Mutations in a nanobody designed against a Bacillaceae Dabb family protein

Target sequence: MKHQIEHLVFFKFKEGTQEIDKNELVNRFRSLEGNIPGLESVSVGLNTTVEQEFADYEFGMRMLFENREMLAAYQLHPNHLEAVQLVGDIVDDVALVDFEISKL

Starting nanobody, numbered sequentially like the target: QVQLQESGGGLVQAGGSLRLSCAASGRTDSIYQIGWFRQAPGKEREFVATIILRTDRTYYTDSVKGRFTISRDNAKNTVYLQMNSLKPDDTAVYYCAARVIYRGDDGGFQIANYWGQGTQVTVSS

The predicted pose of the binder on its target:
């Protein structure tokens, strides 16, 4: 049985990070849709959670990959590197959640 | 903070074999994943194979499954790509890439990627 992979990524931004840089990061990751082999869809945005005790991760992203191989390749892909360069500049912390879903 | 150097490329007849090496230096204890990409003239760089260093899990693009094997040495500073049953379509510059995970200033984890300079593989018919 083949499984698609849900790849969830959450960032905390460094203190003093400007909104323009946060939005640039969103745009860089959103632009990966259609440009990464095996990446089926991207949803990405800044956190709008009302309950402040649960809003520490200001950035959320969901990527759907065709399979585990395509996720592993993506992590090293040149287009991913461009997005990761900005991550190093403005992100304090990264949390990742990956899980399988059944492909029909 | 991590440097990668590929070696082992060259000219080989179709059906032959080559072993590529990717030697990592610098802060190598932070490397999570090493992989190979290749780029033929006029084409985009494409994924070939990767190894997850903590688990030794390996992944391959379909066109190389059963012919190529990615592995690493005991010191875990060098990753190899054994290429068997080579075809003219395998002709490309082969690049090594590393994904590095390290602690940030606040104790959180950060991600960076590094690339080598490439090594030419040419498979003659």
């Amino acid at each position: 049985m083949k499984h698609q992979i849900e790849h969830l990524v959450f960032f905390k931004f460094k203190e003093g990070t400007q909104e323009i840089d946060k939005n640039e990061l969103v745009n860089r990751f959103r632009s990966l849709e259609g440009n990464i082999p095996g990446l089926e869809s991207v949803s990405v945005g800044l956190n709008t959670t009302v309950e402040q005790e649960f809003a520490d991760y200001e950035f959320g992203m969901r990527m759907l990959f065709e399979n585990r191989e395509m996720l592993a390749a993506y992590q090293l892909h040149p287009n991913h590197l461009e997005a990761v360069q900005l991550v190093g500049d403005i992100v304090d912390d990264v949390a990742l959640v990956d899980f399988e879903i059944s492909k029909l | 903070q991590v440097q990668l150097q590929e070696s082992g490329g060259g000219l080989v007849q179709a059906g032959g074999s080559l072993r590529l090496s990717c030697a990592a230096s610098g802060r190598t204890d932070s490397i999570y994943q090493i992989g190979w990409f290749r780029q033929a003239p006029g084409k985009e760089r494409e994924f070939v194979a990767t190894i997850i260093l903590r688990t030794d899990r390996t992944y391959y693009t379909d066109s190389v499954k059963g012919r190529f094997t990615i592995s690493r040495d005991n010191a875990k500073n060098t990753v190899y790509l054994q290429m068997n049953s080579l075809k003219p379509d395998d002709t490309a510059v082969y690049y090594c890439a590393a994904r590095v995970i390290y602690r940030g200033d606040d104790g959180g984890f950060q991600i960076a990627n590094y690339w080598g300079q490439g090594t030419q593989v040419t498979v003659s018919s």

All structures and binding outcomes described here were computed, and none was measured.

(1) F109→V + Q110→H, both in the nanobody's CDR3, increased predicted affinity and became the incumbent. F109 had hydrogen-bonded through its backbone to target D93, and Q110 to the backbone of target V91 and D92. V109 only skimmed target V87, G88 and V91 through V94, and H110 grazed target G88. These lighter contacts did not explain the gain.

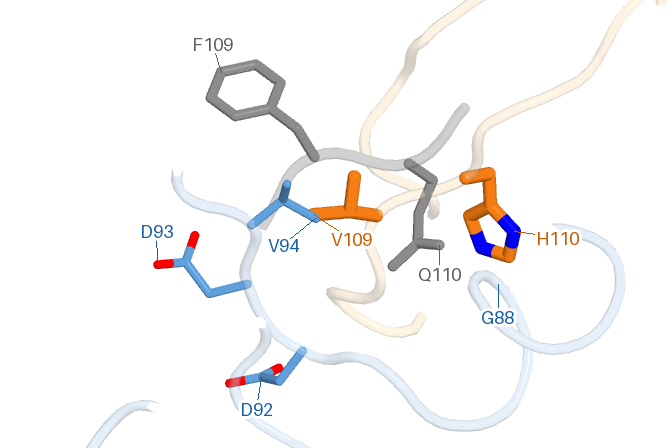
F109→V + Q110→H, with the old binder laid onto the new pose, old side chains in gray, new ones in orange, and target G88, D92, D93 and V94 in blue. Here and below, any dashes link polar atoms that lie close in one sampled model; the text goes by what most predictions agree on, which may be fewer bonds.

(2) A97→L + R103→Y + V109→M, all in CDR3, underperformed severely in silico. In the incumbent, A97 lay against target L76, R103 hydrogen-bonded to the backbone of target D92, and V109 skimmed the same region. The candidate could not be placed reliably on the target, so its contacts were unknown.

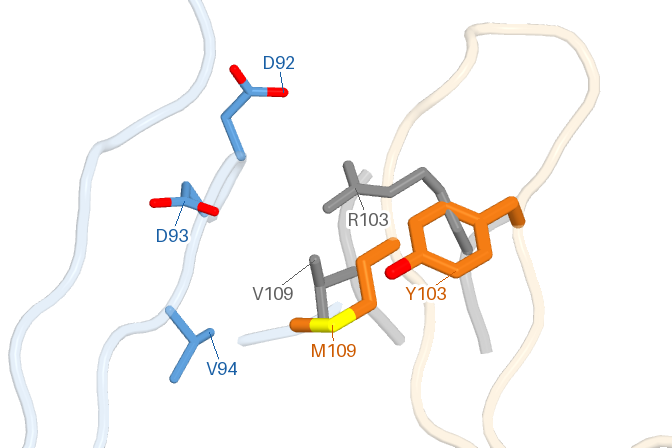
V109→M and R103→Y with target D92, D93 and V94.

(3) A97→V + R99→G in CDR3 left predicted affinity about unchanged, and the incumbent stayed. V97 kept the contact with target L76, whereas G99 gave up arginine's packing and hydrogen bond with target Q75. Nanobody Q33 gained a bond to that glutamine and N113 one to the backbone of target L76, possibly compensating.

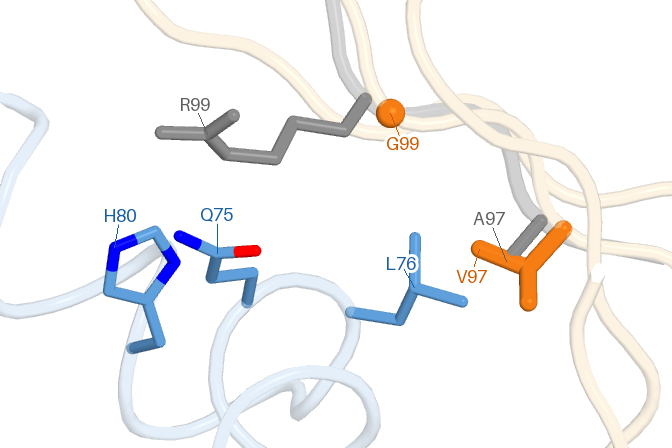
R99→G + A97→V with target Q75, L76 and H80.

(4) I52→Y + D56→G in CDR2 + D106→N in CDR3 came out ahead in the prediction and became the incumbent. I52 had made no lasting contact, but Y52 rested on target A72 and hydrogen-bonded to target Q75, while nanobody R99 lost its bond there. Position 56 remained unengaged, N106 gave up a salt bridge with target K14, and nanobody N113 gained packing on target L81. Tyrosine's ring and hydroxyl plausibly suited this mixed nonpolar and polar patch, although its contribution was not isolated.

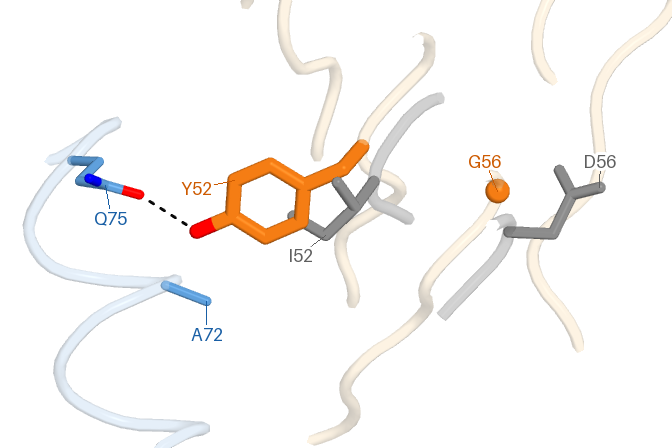
I52→Y and D56→G with target A72 and Q75.

(5) T50→Y in CDR2 + R99→M + R103→Y in CDR3 was computed to be strongly unfavorable and was discarded. T50 had sat lightly by target A72 and L76, R99 had leaned on target Q75, and R103 had bonded to the backbone of target D92 and formed a salt bridge with target D93. No dependable pose emerged. As in candidate 2, removing a positive charge beside these aspartates may have contributed.

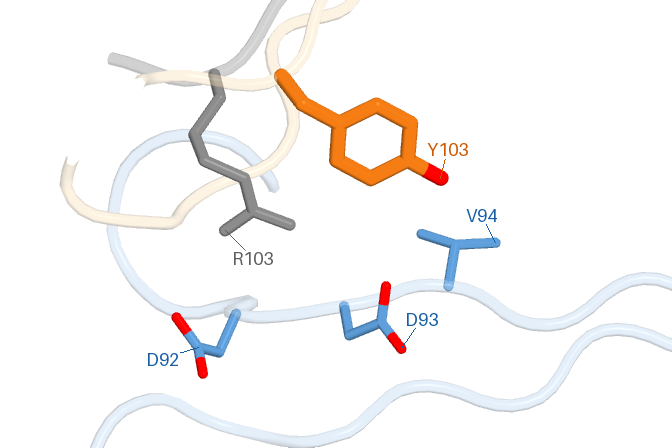
R103→Y with target D92, D93 and V94.

(6) With Y59→A in CDR2 + I111→N in CDR3, predicted affinity decreased, and the incumbent stood. Y59 had spanned target R68, E69 and A72, whereas alanine reached only E69. N111 still met target V84, but placed a polar amide against a nonpolar side chain. Either change could have been costly.

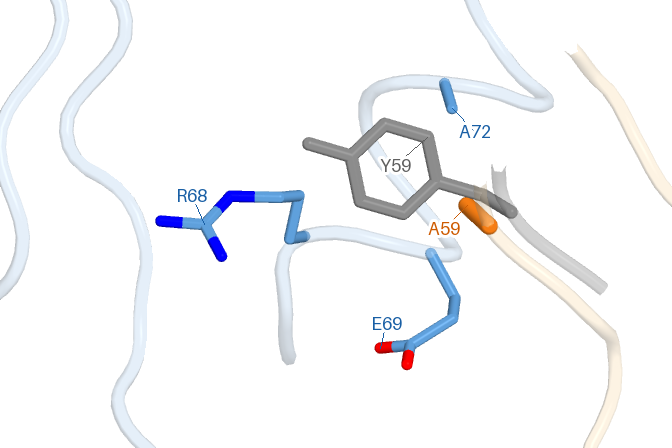
Y59→A with target R68, E69 and A72.

(7) G35→Y in CDR1 + Y52→W in CDR2 came out behind in the prediction. Unlike glycine, which had grazed target L76, Y35 pressed on target A72 and L76 and hydrogen-bonded to target Q75. However, W52 lost both of tyrosine's contacts, nanobody Q33 lost its hold on target A72 and L76, and framework F37 and F47 shifted their contacts. The added bulk apparently displaced existing interactions.

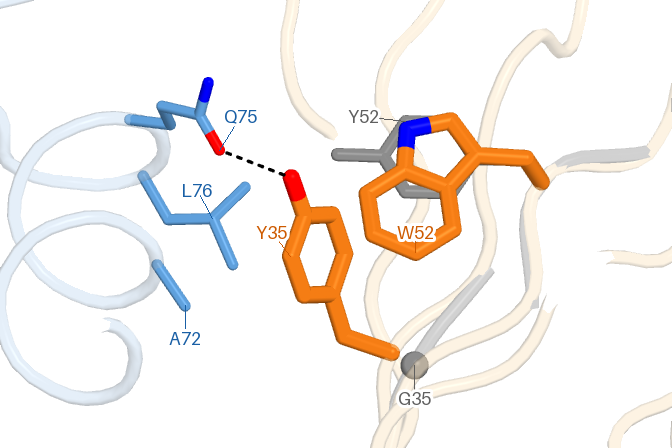
G35→Y + Y52→W with target A72, Q75 and L76, the old binder laid onto the new pose.

(8) I34→T in CDR1 + Y59→S in CDR2 underperformed the incumbent in silico. Position 34 only brushed target L76 with either residue. Serine, like alanine earlier, retained target E69 but lost R68 and A72, suggesting that a short side chain at 59 could not cover this helical surface.

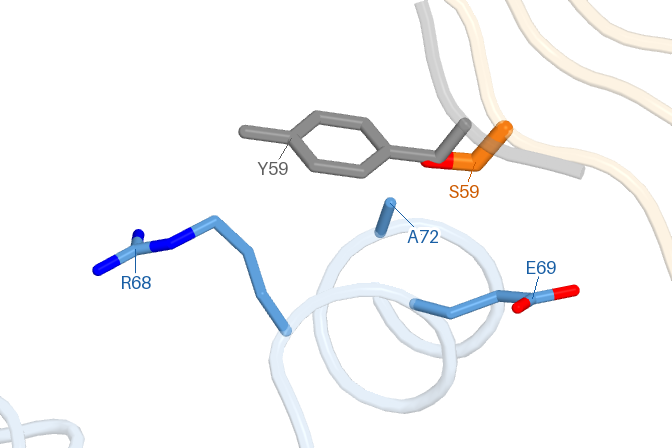
Y59→S with target R68, E69 and A72.

(9) Q33→N in CDR1 + A98→I in CDR3 lowered predicted affinity and was not kept. Q33 had hydrogen-bonded to the backbone of target A72 and packed against target L76. Asparagine, one methylene shorter, lost the bond and scarcely reached the leucine. Position 98 remained marginal to the interface, and nanobody Y59 lost contact with target A72.

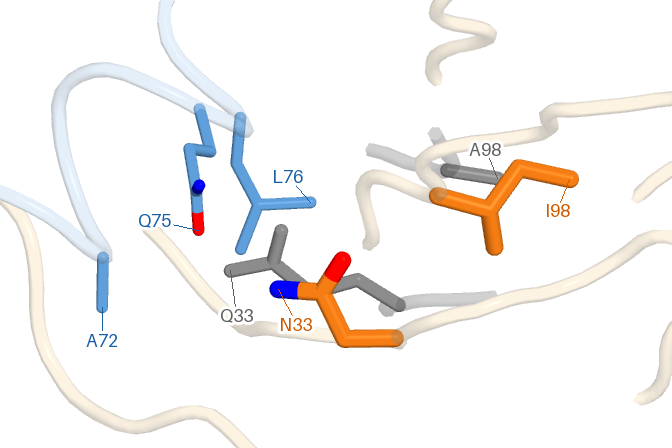
Q33→N + A98→I with target A72, Q75 and L76.

(10) Q33→L in CDR1 + R99→S + N113→M in CDR3 fell far behind in the prediction. L33 contacted target Q75 and L76 but could not bond to the backbone of target A72. S99 exchanged packing on target Q75 for a bond to its backbone, while M113 lost asparagine's bond to that backbone and lay against target L76, H77 and L81. Extra nonpolar contact seemingly did not replace the two amides.

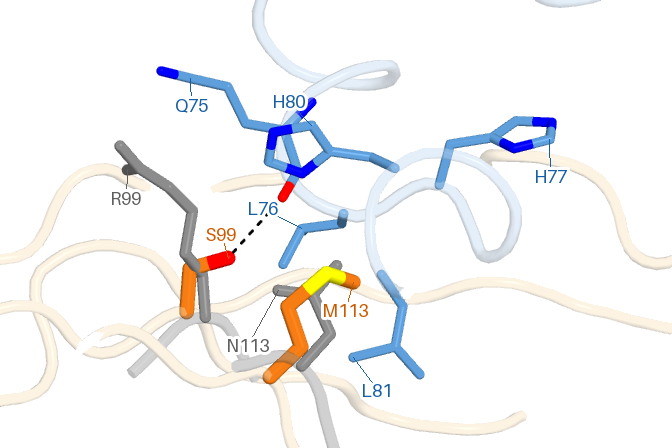
N113→M and R99→S with target Q75, L76, H77, H80 and L81.

(11) For Y52→R + Y59→W in CDR2 + N106→F in CDR3, predicted affinity decreased sharply. W59 preserved the contacts with target R68, E69 and A72, but R52 lost target A72 and Q75, and F106 lost a faint contact with target K14. Nanobody R99 regained its bond to target Q75, while N113 left target L81. The disengagement of position 52 was a plausible contributor.

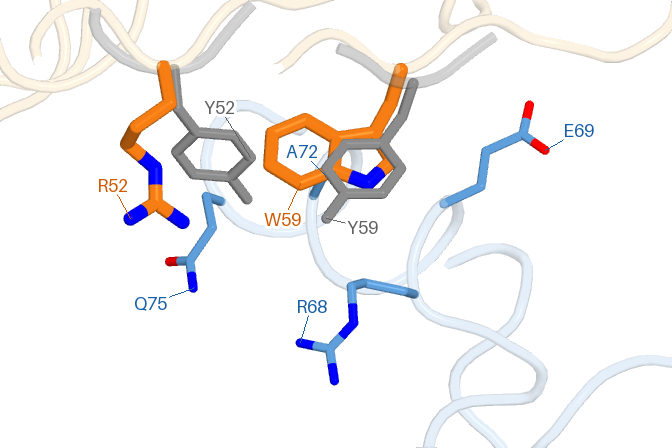
Y59→W and Y52→R with target R68, E69, A72 and Q75.

(12) Y52→F + Y59→E, both in CDR2, was computed to be unfavorable. F52 still rested on target A72 but lacked the hydroxyl for bonding to target Q75. E59 kept tyrosine's packing partners, yet both it and framework D62 now lay near the like-charged target E69. The missing bond, repulsion or both could explain the result.

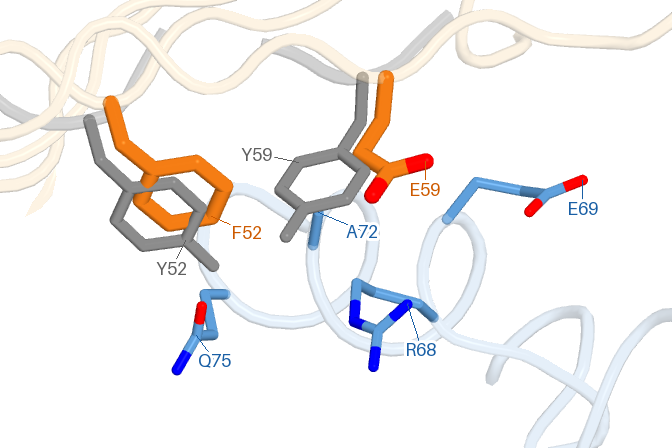
Y59→E + Y52→F with target R68, E69, A72 and Q75.

(13) Q33→L in CDR1 + T50→F in CDR2 underperformed by a wide margin in silico, and no trustworthy pose was obtained. Leucine could not supply glutamine's bond to the backbone of target A72. As in candidate 5, an aromatic ring at 50 may also have been too large for the space beside target A72 and L76.

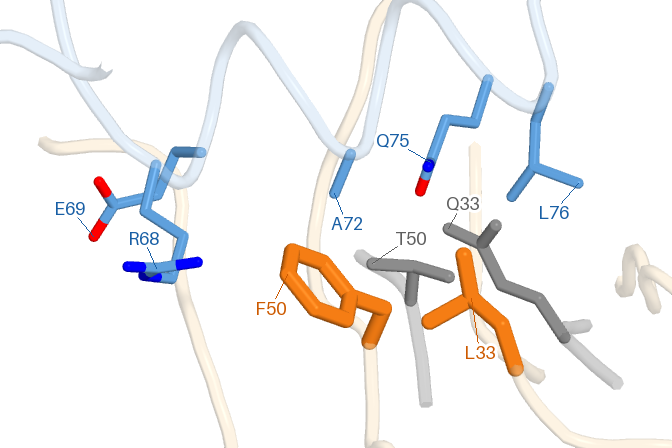
Q33→L + T50→F with target R68, E69, A72, Q75 and L76.

(14) Predicted affinity dropped steeply with I34→P in CDR1 + R99→T in CDR3. I34 had grazed target L76 and R99 had lain against target Q75, but the new binding geometry was uncertain. Since glycine at 99 had been tolerated in an earlier background, backbone distortion by proline was a reasonable, unproven suspect.

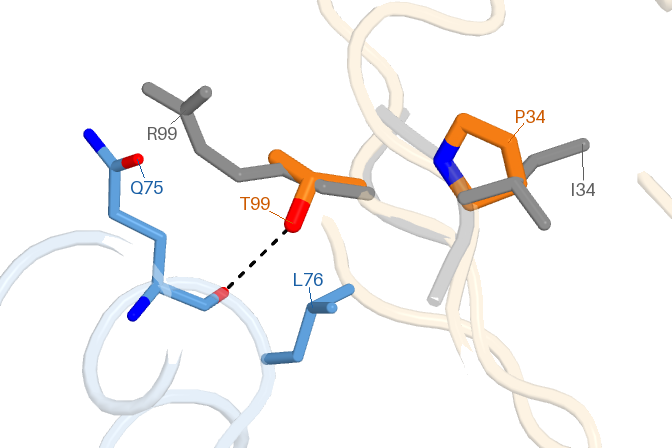
R99→T + I34→P with target Q75 and L76.

(15) R99→M + N113→W in CDR3 was computed to be highly unfavorable. M99 maintained packing on target Q75, and W113 kept a bond to its backbone while spreading over target H80, L81 and V84. Elsewhere, nanobody R103 lost its salt bridge with target D93, and V109 lost packing on target V94. The larger residue may have pushed CDR3 away from that strand.

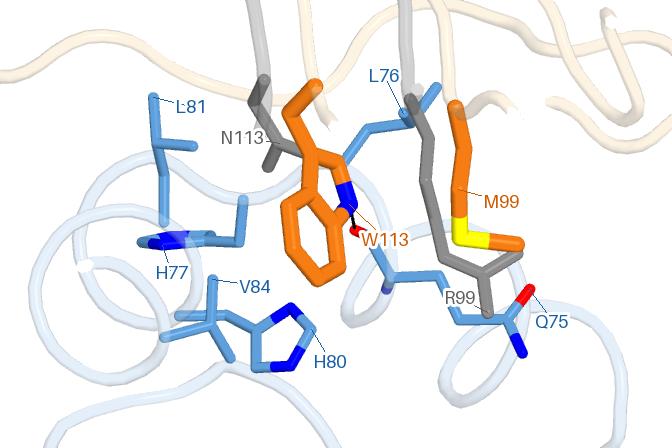
N113→W + R99→M with target Q75, L76, H77, H80, L81 and V84.

(16) D29→S in CDR1 + A112→E in CDR3 outperformed the incumbent in silico and replaced it. Position 29 had no stable target contact before or after, and 112 still only brushed target L81. Nanobody N106 gained a hydrogen bond to target K14, and N113 one to the backbone of target L76, so the benefit may have been indirect.

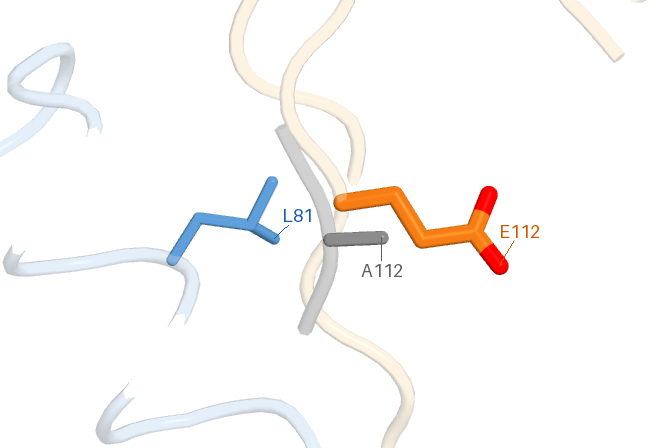
A112→E with target L81.

Candidate 16 was the best overall, carrying D29→S + I52→Y + D56→G + D106→N + F109→V + Q110→H + A112→E. It came out far ahead of the starting nanobody in the prediction, with moderate confidence in its modelled interface.

Final sequence: QVQLQESGGGLVQAGGSLRLSCAASGRTSSIYQIGWFRQAPGKEREFVATIYLRTGRTYYTDSVKGRFTISRDNAKNTVYLQMNSLKPDDTAVYYCAARVIYRGDNGGVHIENYWGQGTQVTVSS

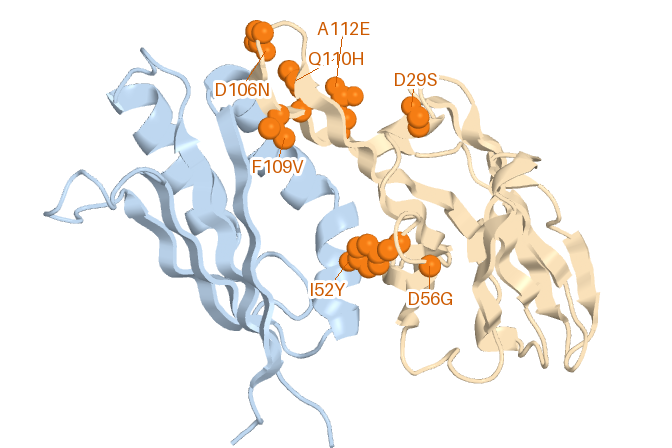
The whole final complex, with the target in pale blue, the binder in pale orange and side chains differing from the start as orange spheres.

The predictions favored a binder that covered the target's helical surface from R68 to L81 with both packing and hydrogen bonds. Glutamine at nanobody position 33 reached the backbone of target A72, tyrosine at 52 engaged target A72 and Q75, and tyrosine at 59 spanned target R68, E69 and A72. The compact amide of N113 bonded to the target backbone beside L81. Framework F37, F47 and W115 covered target L76, A73 and P78, respectively, while D62 and K65 formed salt bridges with target K2 and E69.

In CDR3, the predictions also favored arginine at 103 by the acidic target D92 and D93, and a neutral amide at 106 by target K14. Valine at 109 lay on target V94 and made backbone bonds to target G88 and V91, histidine at 110 met target G88, and isoleucine at 111 matched target V84.

Mutations to avoid, as predicted, included aromatics at nanobody position 50, short or acidic residues at 59, bulky nonpolar residues at 113, proline at 34, and the tested replacements of Q33, Y52 and R103. All were tried alongside other mutations, so their individual effects remained inferences.